A binder for the minor tail protein has to hold on to a patch of strands, loops and a little helix, where greasy side chains are interspersed with polar ones. The chemical problem is to bury the former without leaving the latter short of partners. All structures described here are computed, as are the outcomes judged from their interfaces, and nothing has been measured.

The target sequence: MSELAASLERIVTALEAAGVSATTDARNLNPPCAWVTVADVTTPTLCGGYQVRAAVCLIAGDFGSGQSLGALGELLDKAAEVVTFDEPVKPMTVTPPGVGVALPALVITTTT

The starting binder, a 68-residue minibinder: SPVEVSIRFRVFPVPGTVELVEKALAFAEEFLRDPSETSRTVEVDGHRYRLEPRQEGDRLTINIYRVN

This is the structural model for those sequences.
Amino acid sequence: MSELAASLERIVTALEAAGVSATTDARNLNPPCAWVTVADVTTPTLCGGYQVRAAVCLIAGDFGSGQSLGALGELLDKAAEVVTFDEPVKPMTVTPPGVGVALPALVITTTT
Amino acid sequence: SPVEVSIRFRVFPVPGTVELVEKALAFAEEFLRDPSETSRTVEVDGHRYRLEPRQEGDRLTINIYRVN
């Protein structure tokens, strides 16, 4: 497993231990869940180690009447136990490939 | 003198992220040897991405855009 892939999987493992279903593969999204991907990668040299910032995208299902906001809040509370928040959390929408509809999401940027 | 390389995603979310970062790092290495190619399109997991190098002094950034 590459150092980059290992960094993302460590976050997935931590999120699942905190009760958040998580994946690095957007085709496996089953909201409510976290999608863990790369925000950026920096290397001081091409043959050195990587400095990786991950994006943890908390995705809720849409059930109307504010259930989505409550579900996002629960995901955020759990994620806060196991990842650091390097930037203010950003709201967005995500259209997972297998779902085909836009879903509400919060994006956490964290250093691995 | 060493050049710091950064890979920067200009879209979220990005499927196939590990392979895409690896392709972007390979392009960065090629660009440092021969900066003639000002953009490159790669395909990962059925999606097309444009890699655009931007060098500012000792920092090379590969910006990644989704083309589809």
């Amino acid at each position: 497993m590459s150092e980059l892939a290992a960094s993302l999987e460590r976050i997935v493992t931590a999120l699942e231990a905190a009760g958040v279903s998580a994946t690095t593969d957007a085709r496996n999204l089953n909201p409510p869940c976290a999608w863990v991907t790369v925000a950026d990668v920096t290397t001081p040299t091409l043959c050195g180690g990587y400095q990786v910032r991950a994006a943890v995208c908390l995705i809720a299902g849409d059930f109307g009447s504010g259930q989505s906001l409550g579900a996002l809040g629960e995901l955020l509370d759990k994620a806060a136990e196991v990842v650091t928040f390097d930037e203010p959390v950003k709201p967005m929408t995500v259209t997972p490939p297998g779902v085909g509809v836009a879903l509400p999401a919060l994006v956490i940027t964290t250093t691995t | 003198s060493p050049v710091e390389v950064s890979i920067r995603f200009r879209v979220f979310p990005v499927p196939g992220t590990v392979e895409l970062v690896e392709k972007a790092l390979a392009f960065a290495e090629e660009f440092l040897r021969d900066p003639s190619e000002t953009s490159r399109t790669v395909e990962v997991d059925g999606h097309r991405y444009r890699l655009e190098p931007r060098q500012e002094g000792d920092r090379l950034t590969i910006n990644i855009y989704r083309v589809n």

The starting binder has no reliably modelled placement on the target. Each variant is compared with the parent sequence, meaning the best design up to that point, and every swap is in the binder.

The swaps S6T and R54V together are predicted to be helpful. The binder now settles into a definite position, with T6, on its first strand, hydrogen bonding to target T42. Threonine keeps serine's hydroxyl and adds a branch that favors strand geometry, which may steady this edge. V54, on the third strand, makes no lasting contact with the target, though it could act through the fold, so the credit cannot be assigned. Both swaps enter the parent sequence.

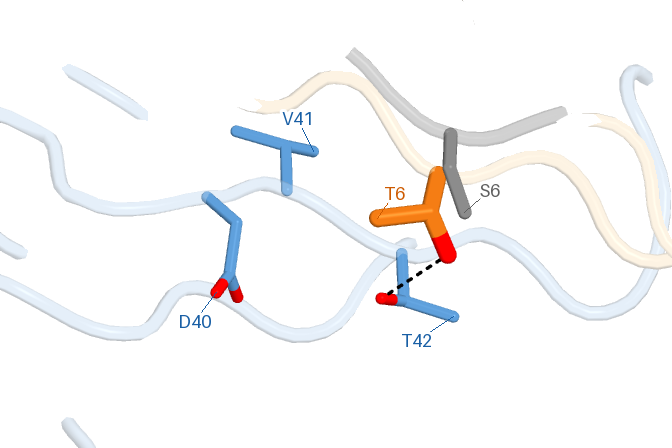
S6T beside target D40, V41 and T42, with the old side chain in gray, the new one in orange and target residues in blue. Throughout, dashed lines are the polar contacts of just the one model drawn; the description keeps to bonds found in a majority of the models.

With I7W, predicted affinity falls sharply. Binder I7 lies on the first strand and shares a backbone hydrogen bond with target V41, whereas the tryptophan variant cannot be placed reliably. Tryptophan has the same backbone groups, so its bulk presumably disturbs either the strand pairing or the binder's own core.

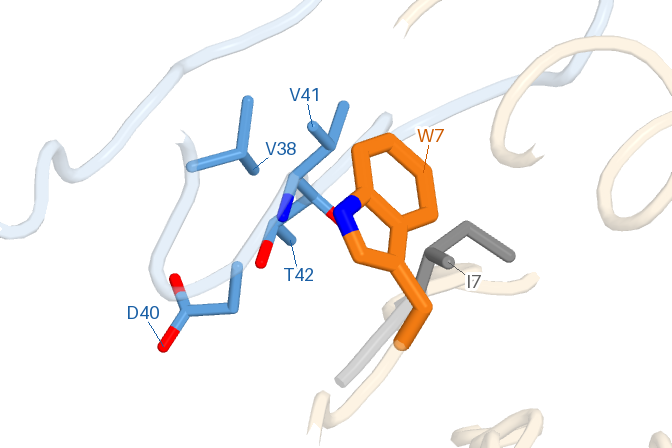
I7W, laid onto the earlier design's pose, near target V38, D40, V41 and T42.

F9W with F12Y is expected to hurt badly. In the parent sequence, F9 on the first strand rests against target V38 and bonds to the backbone of target A39, while F12, in the following loop, lies against target W35, T37, C57 and M92. No dependable complex remains. Both swaps add size and a polar group to rings in largely nonpolar surroundings, and either could be responsible.

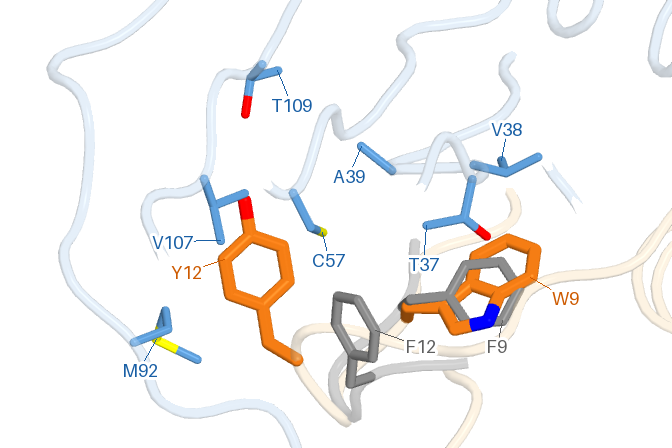
F9W and F12Y with target T37, V38, A39, C57, M92, V107 and T109.

For I7S and T17V, the predicted effect is strongly negative. The binder's position becomes uncertain, leaving no evidence of the bond from residue 7 to target V41 or of the contact that T17, in the first helix, makes with target V38. Serine strips hydrophobic bulk from the strand and valine removes a hydroxyl from the helix, and the two costs cannot be separated.

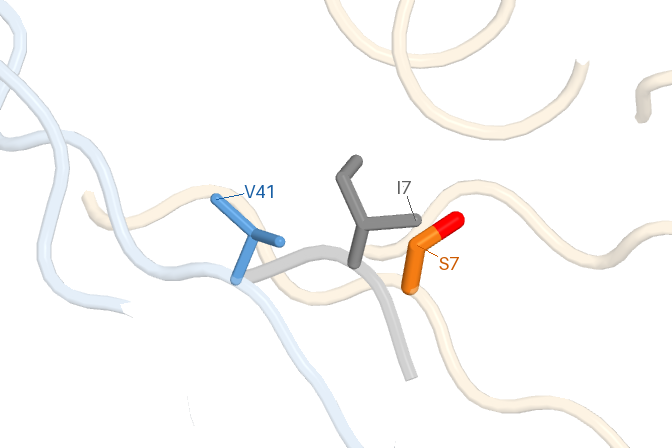
I7S next to target V41.

Pairing I7N with F12I is predicted to be very harmful, and the model again finds no settled arrangement. Asparagine puts a polar amide on the strand beside target V41, and isoleucine replaces the flat ring that covers target W35 and M92. Since larger, smaller and more polar replacements for binder I7 all appear in poor variants, a medium-sized hydrophobic residue seems to suit it, although only tryptophan is tested alone.

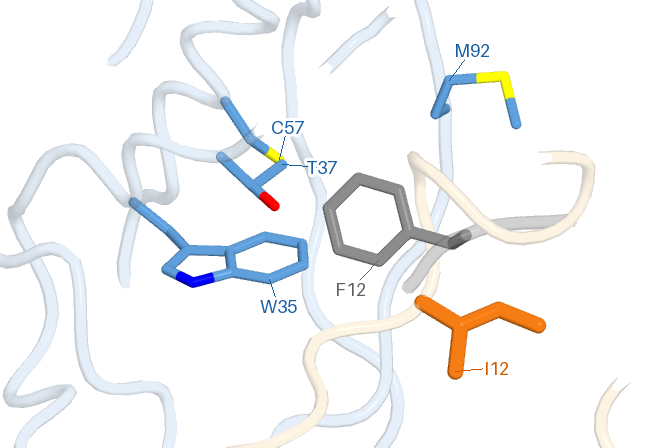
F12I among target W35, T37, C57 and M92.

Predicted affinity drops with V3M and V5W. Binder residue 3, in the loop before the first strand, only grazes the target as either valine or methionine. On the strand, W5 keeps the backbone hydrogen bond to target T43 but loses valine's contact with target L46. The whole binder shifts: its E4 leaves target T42, and its V21 trades target V41 for V38. The large indole may fit poorly at this end of the strand.

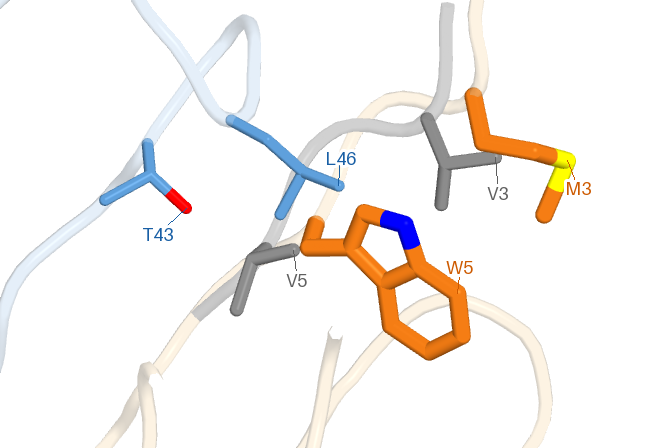
V3M and V5W near target T43 and L46.

The conservative pair V5L and R8K is expected to hurt. Locally little is lost, as L5 keeps the bond to target T43 and leans on both T43 and L46, while binder I7 gains contact with target V41. K8, also on the first strand, retains arginine's salt bridge to target D40 and its proximity to the like charge of target R53. However, the backbone bond between binder F9 and target A39 disappears, which suggests that the added side-chain contacts do not make up for poorer strand pairing.

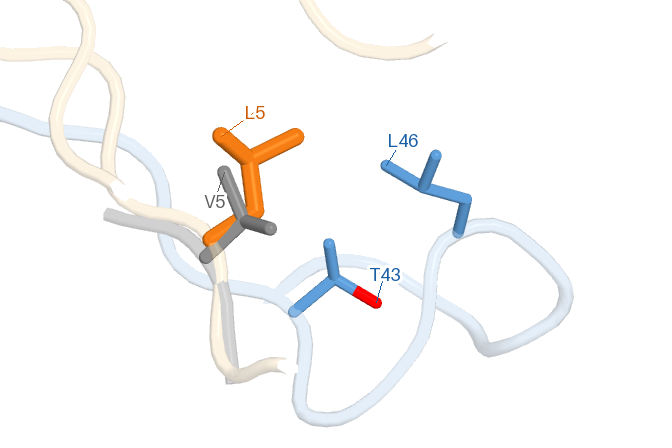
V5L beside target T43 and L46.

T6S combined with F12H has a large negative predicted effect. The variant cannot be positioned with confidence. It restores the starting serine opposite target T42 and brings a smaller, more polar ring to the patch around target W35 and M92. Weaker strand preference and poorer burial are both plausible causes.

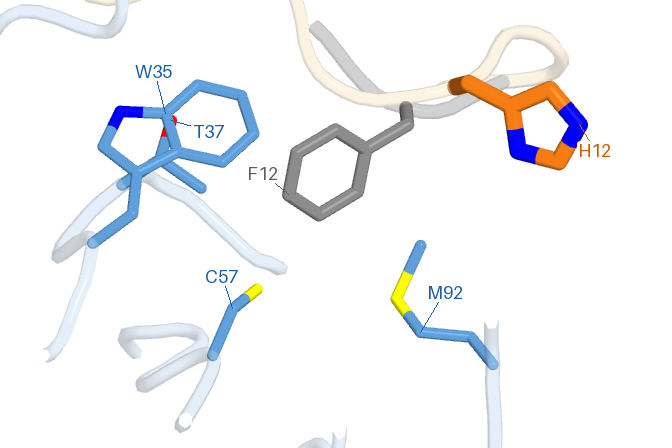
F12H facing target W35, T37, C57 and M92.

On its own, R8M is predicted to be harmful. Methionine still touches target D40 but cannot form a salt bridge, and escaping the like charge of target R53 evidently does not compensate. The bond from binder F9 to target A39 is lost here too. As it also vanishes in the lysine variant, arginine may help to align the strands in a way that charge alone does not.

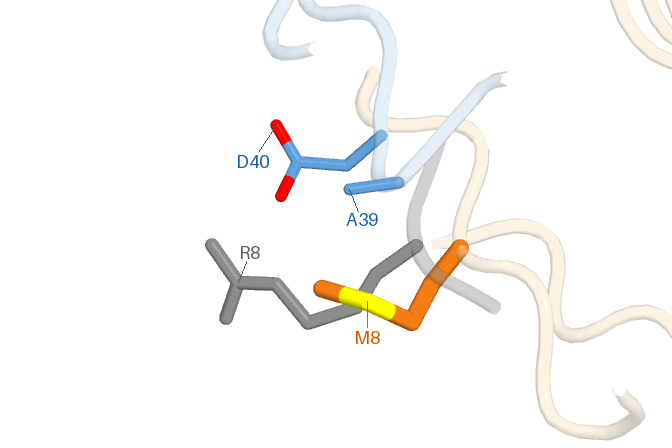
R8M alongside target A39 and D40.

Predicted affinity falls steeply when V21A accompanies E29Y. Both sit in the first helix, where V21 contacts target L4 and V41 and E29 lies against target L46. One swap shrinks a nonpolar contact, and the other exchanges a flexible charged chain for a bulky ring. With no trustworthy complex to inspect, neither can be singled out.

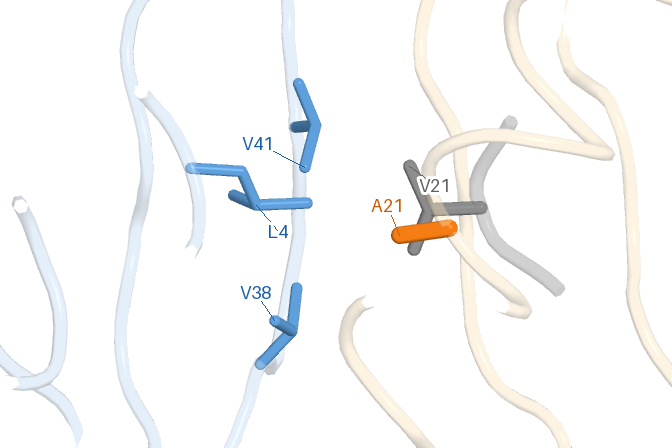
V21A with target L4, V38 and V41.

V18M is predicted to be harmless, but brings no clear gain. From the binder's first helix, methionine keeps the contact with target L4 and reaches A5 as well. Binder R8 gains contact with target D40, while binder F12 loses target C57. There seems to be room for a flexible hydrophobic chain here, but the parent sequence keeps valine.

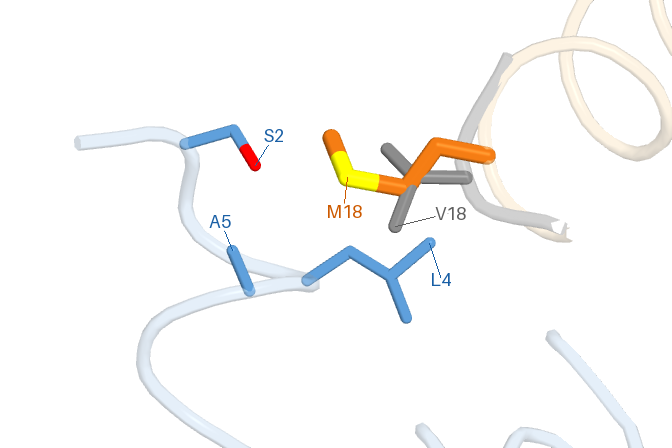
V18M near target S2, L4 and A5.

Shortening two acids, through E4D and E29D, is expected to hurt. On the binder's first strand, residue 4 moves from target T42 to P44, and in the helix, residue 29 now only brushes target L46. The charges are unchanged, so glutamate's extra methylene probably supplies useful reach, or better strand and helix propensity, at one or both positions.

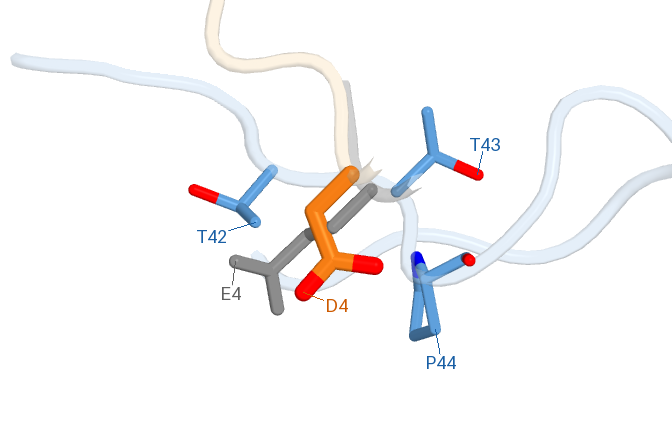
E4D by target T42, T43 and P44.

The predicted effect of V5M with V18L is negative, and the binder's placement becomes doubtful. The parent's valines contact target L46 and L4, respectively, and both replacements are longer. Methionine is tolerated at binder position 18, whereas every change at position 5 appears in a poorer variant. That points tentatively to V5, though it is never changed alone.

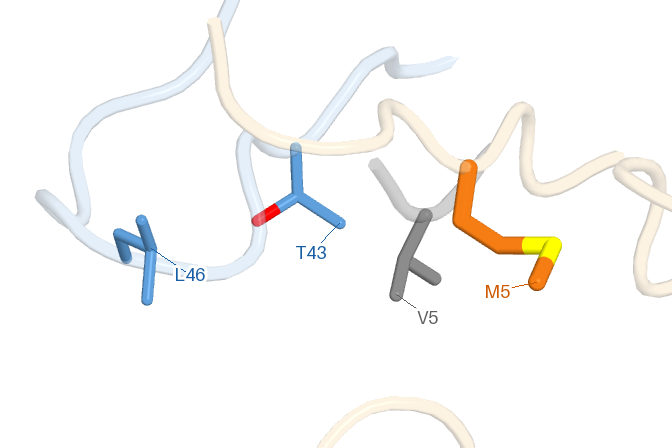
V5M close to target T43 and L46.

With T17S, predicted affinity rises greatly. Serine keeps the helix in contact with target V38 and adds a hydrogen bond to that residue's backbone. Removing threonine's methyl group probably lets the hydroxyl approach at a better angle. The neighbors rearrange too: binder F9 and F12 gain contact with target A39, and binder P13 meets target M92 as F12 leaves W35, C57 and M92. S17 is carried into the parent sequence.

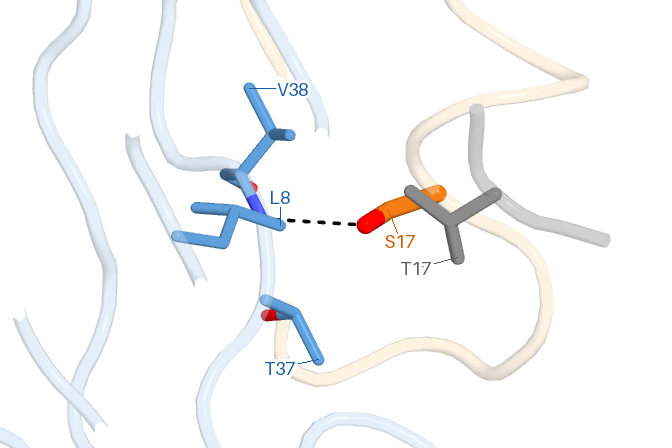
T17S with target L8, T37 and V38.

P13V together with V18F is predicted to be highly harmful. In the loop, binder P13 covers target W35, T37, C57 and M92, but valine merely skims W35. F18 reaches more of the target than valine does, touching L4, A5, L8 and V38, and binder F12 returns to target M92. Yet F12 loses target A39, binder P15 loses target W35, and the S17 hydrogen bond breaks. Either a loosened loop or a ring wedged under the helix could explain this.

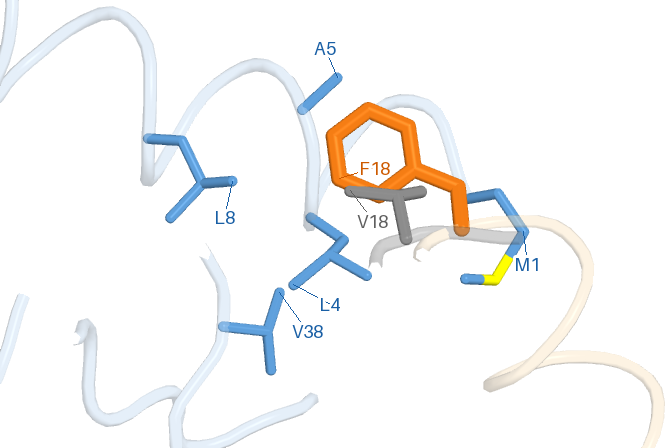
V18F among target M1, L4, A5, L8 and V38.

F9I and V21I are expected to hurt severely, and they leave no credible model of the complex. Binder F9 ordinarily lies over target V38 and A39, and binder V21 meets target L4, V38 and V41. Both replacements are hydrophobic, so shape is the likelier problem, whether through loss of the ring or crowding by an extra carbon.

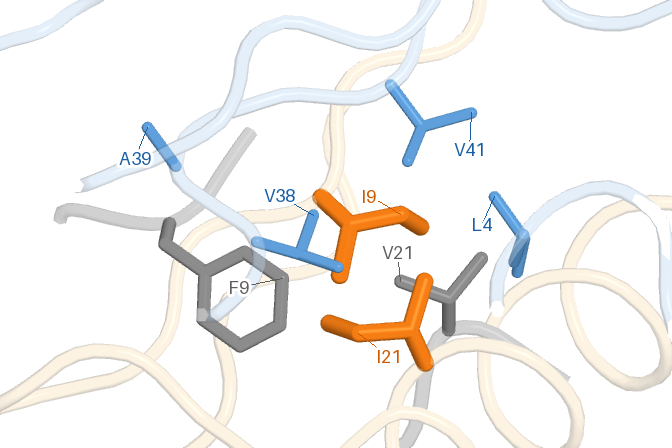
F9I and V21I around target L4, V38, A39 and V41.

F12P with V21A has a positive predicted effect. Both residues lose contact: P12 gives up the ring's hold on target A39, A55 and V107 and just grazes M92, while A21 only lightly touches target L4, V38 and V41. Elsewhere, binder I7 gains target V41, binder P13 gains target V107, and binder E22 hydrogen bonds to target S2. Smaller side chains may let the binder settle closer, with proline stiffening the loop. The earlier poor result with V21A involved E29Y and a parent lacking S17, so context appears to matter. Both swaps are kept.

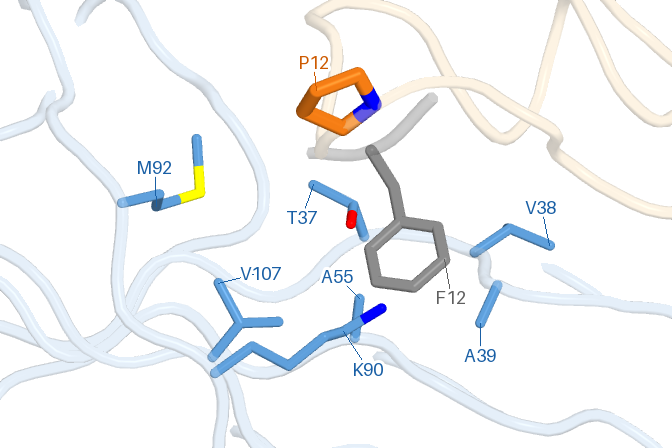
F12P near target T37, V38, A39, A55, K90, M92 and V107.

E29R and S36T leave predicted affinity essentially unchanged. Arginine lies against target L46 as glutamate does, and binder residue 36, in a loop, has no persistent target contact in either form. Tolerance of a charge reversal suggests that position 29 contributes through the hydrocarbon part of a long, flexible chain. Neither swap is adopted.

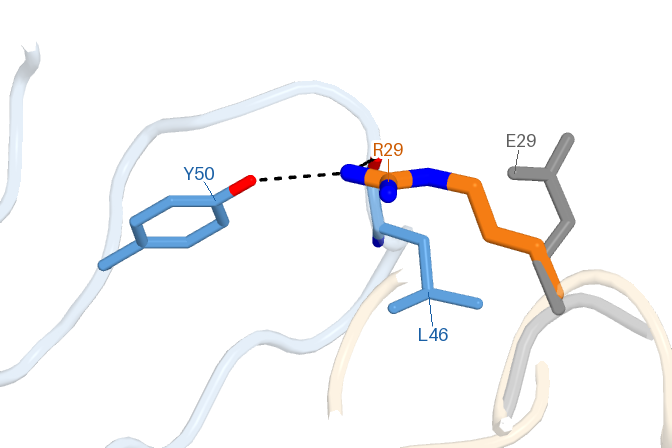
E29R beside target L46 and Y50.

The best design overall carries S6T, F12P, T17S, V21A and R54V. It is predicted to bind far better than the start, and its interface is modelled with confidence.

Its sequence: SPVEVTIRFRVPPVPGSVELAEKALAFAEEFLRDPSETSRTVEVDGHRYRLEPVQEGDRLTINIYRVN

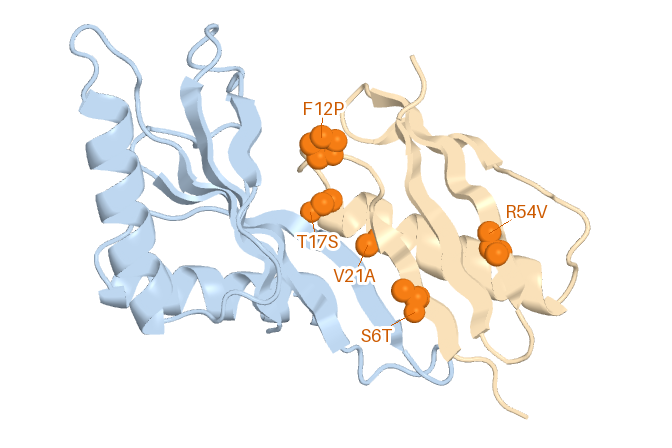
The whole final complex, with the target in pale blue, the binder in pale orange and the side chains that differ from the start as orange spheres.

The predictions favor a binder that pairs a strand with the target, making backbone hydrogen bonds from binder V5, I7 and F9 to target T43, V41 and A39. They favor compact, branched hydrophobic side chains at binder positions 5 and 7, threonine at 6 for target T42, arginine at 8 opposite target D40, and phenylalanine at 9 over target V38. In the loop, binder P13 covers target W35, T37, M92 and V107, with P15 also on W35.

On the binder's helix, the best-supported preference is serine at 17, bonding to the backbone of target V38. Valine at 18 meets target A5 and L8, alanine suits 21 when accompanied by P12, E22 bonds to target S2, and L25 rests on target Y50. Long, flexible side chains appear to suit binder positions 4 and 29, near target T42 and L46. The computed results argue against large aromatics at 5, 7 or 18, polar residues at 7, and shortened acids at 4 and 29, though most of these are seen only in paired swaps. Extra contact is not expected to pay when it comes with the loss of a hydrogen bond to the target's backbone.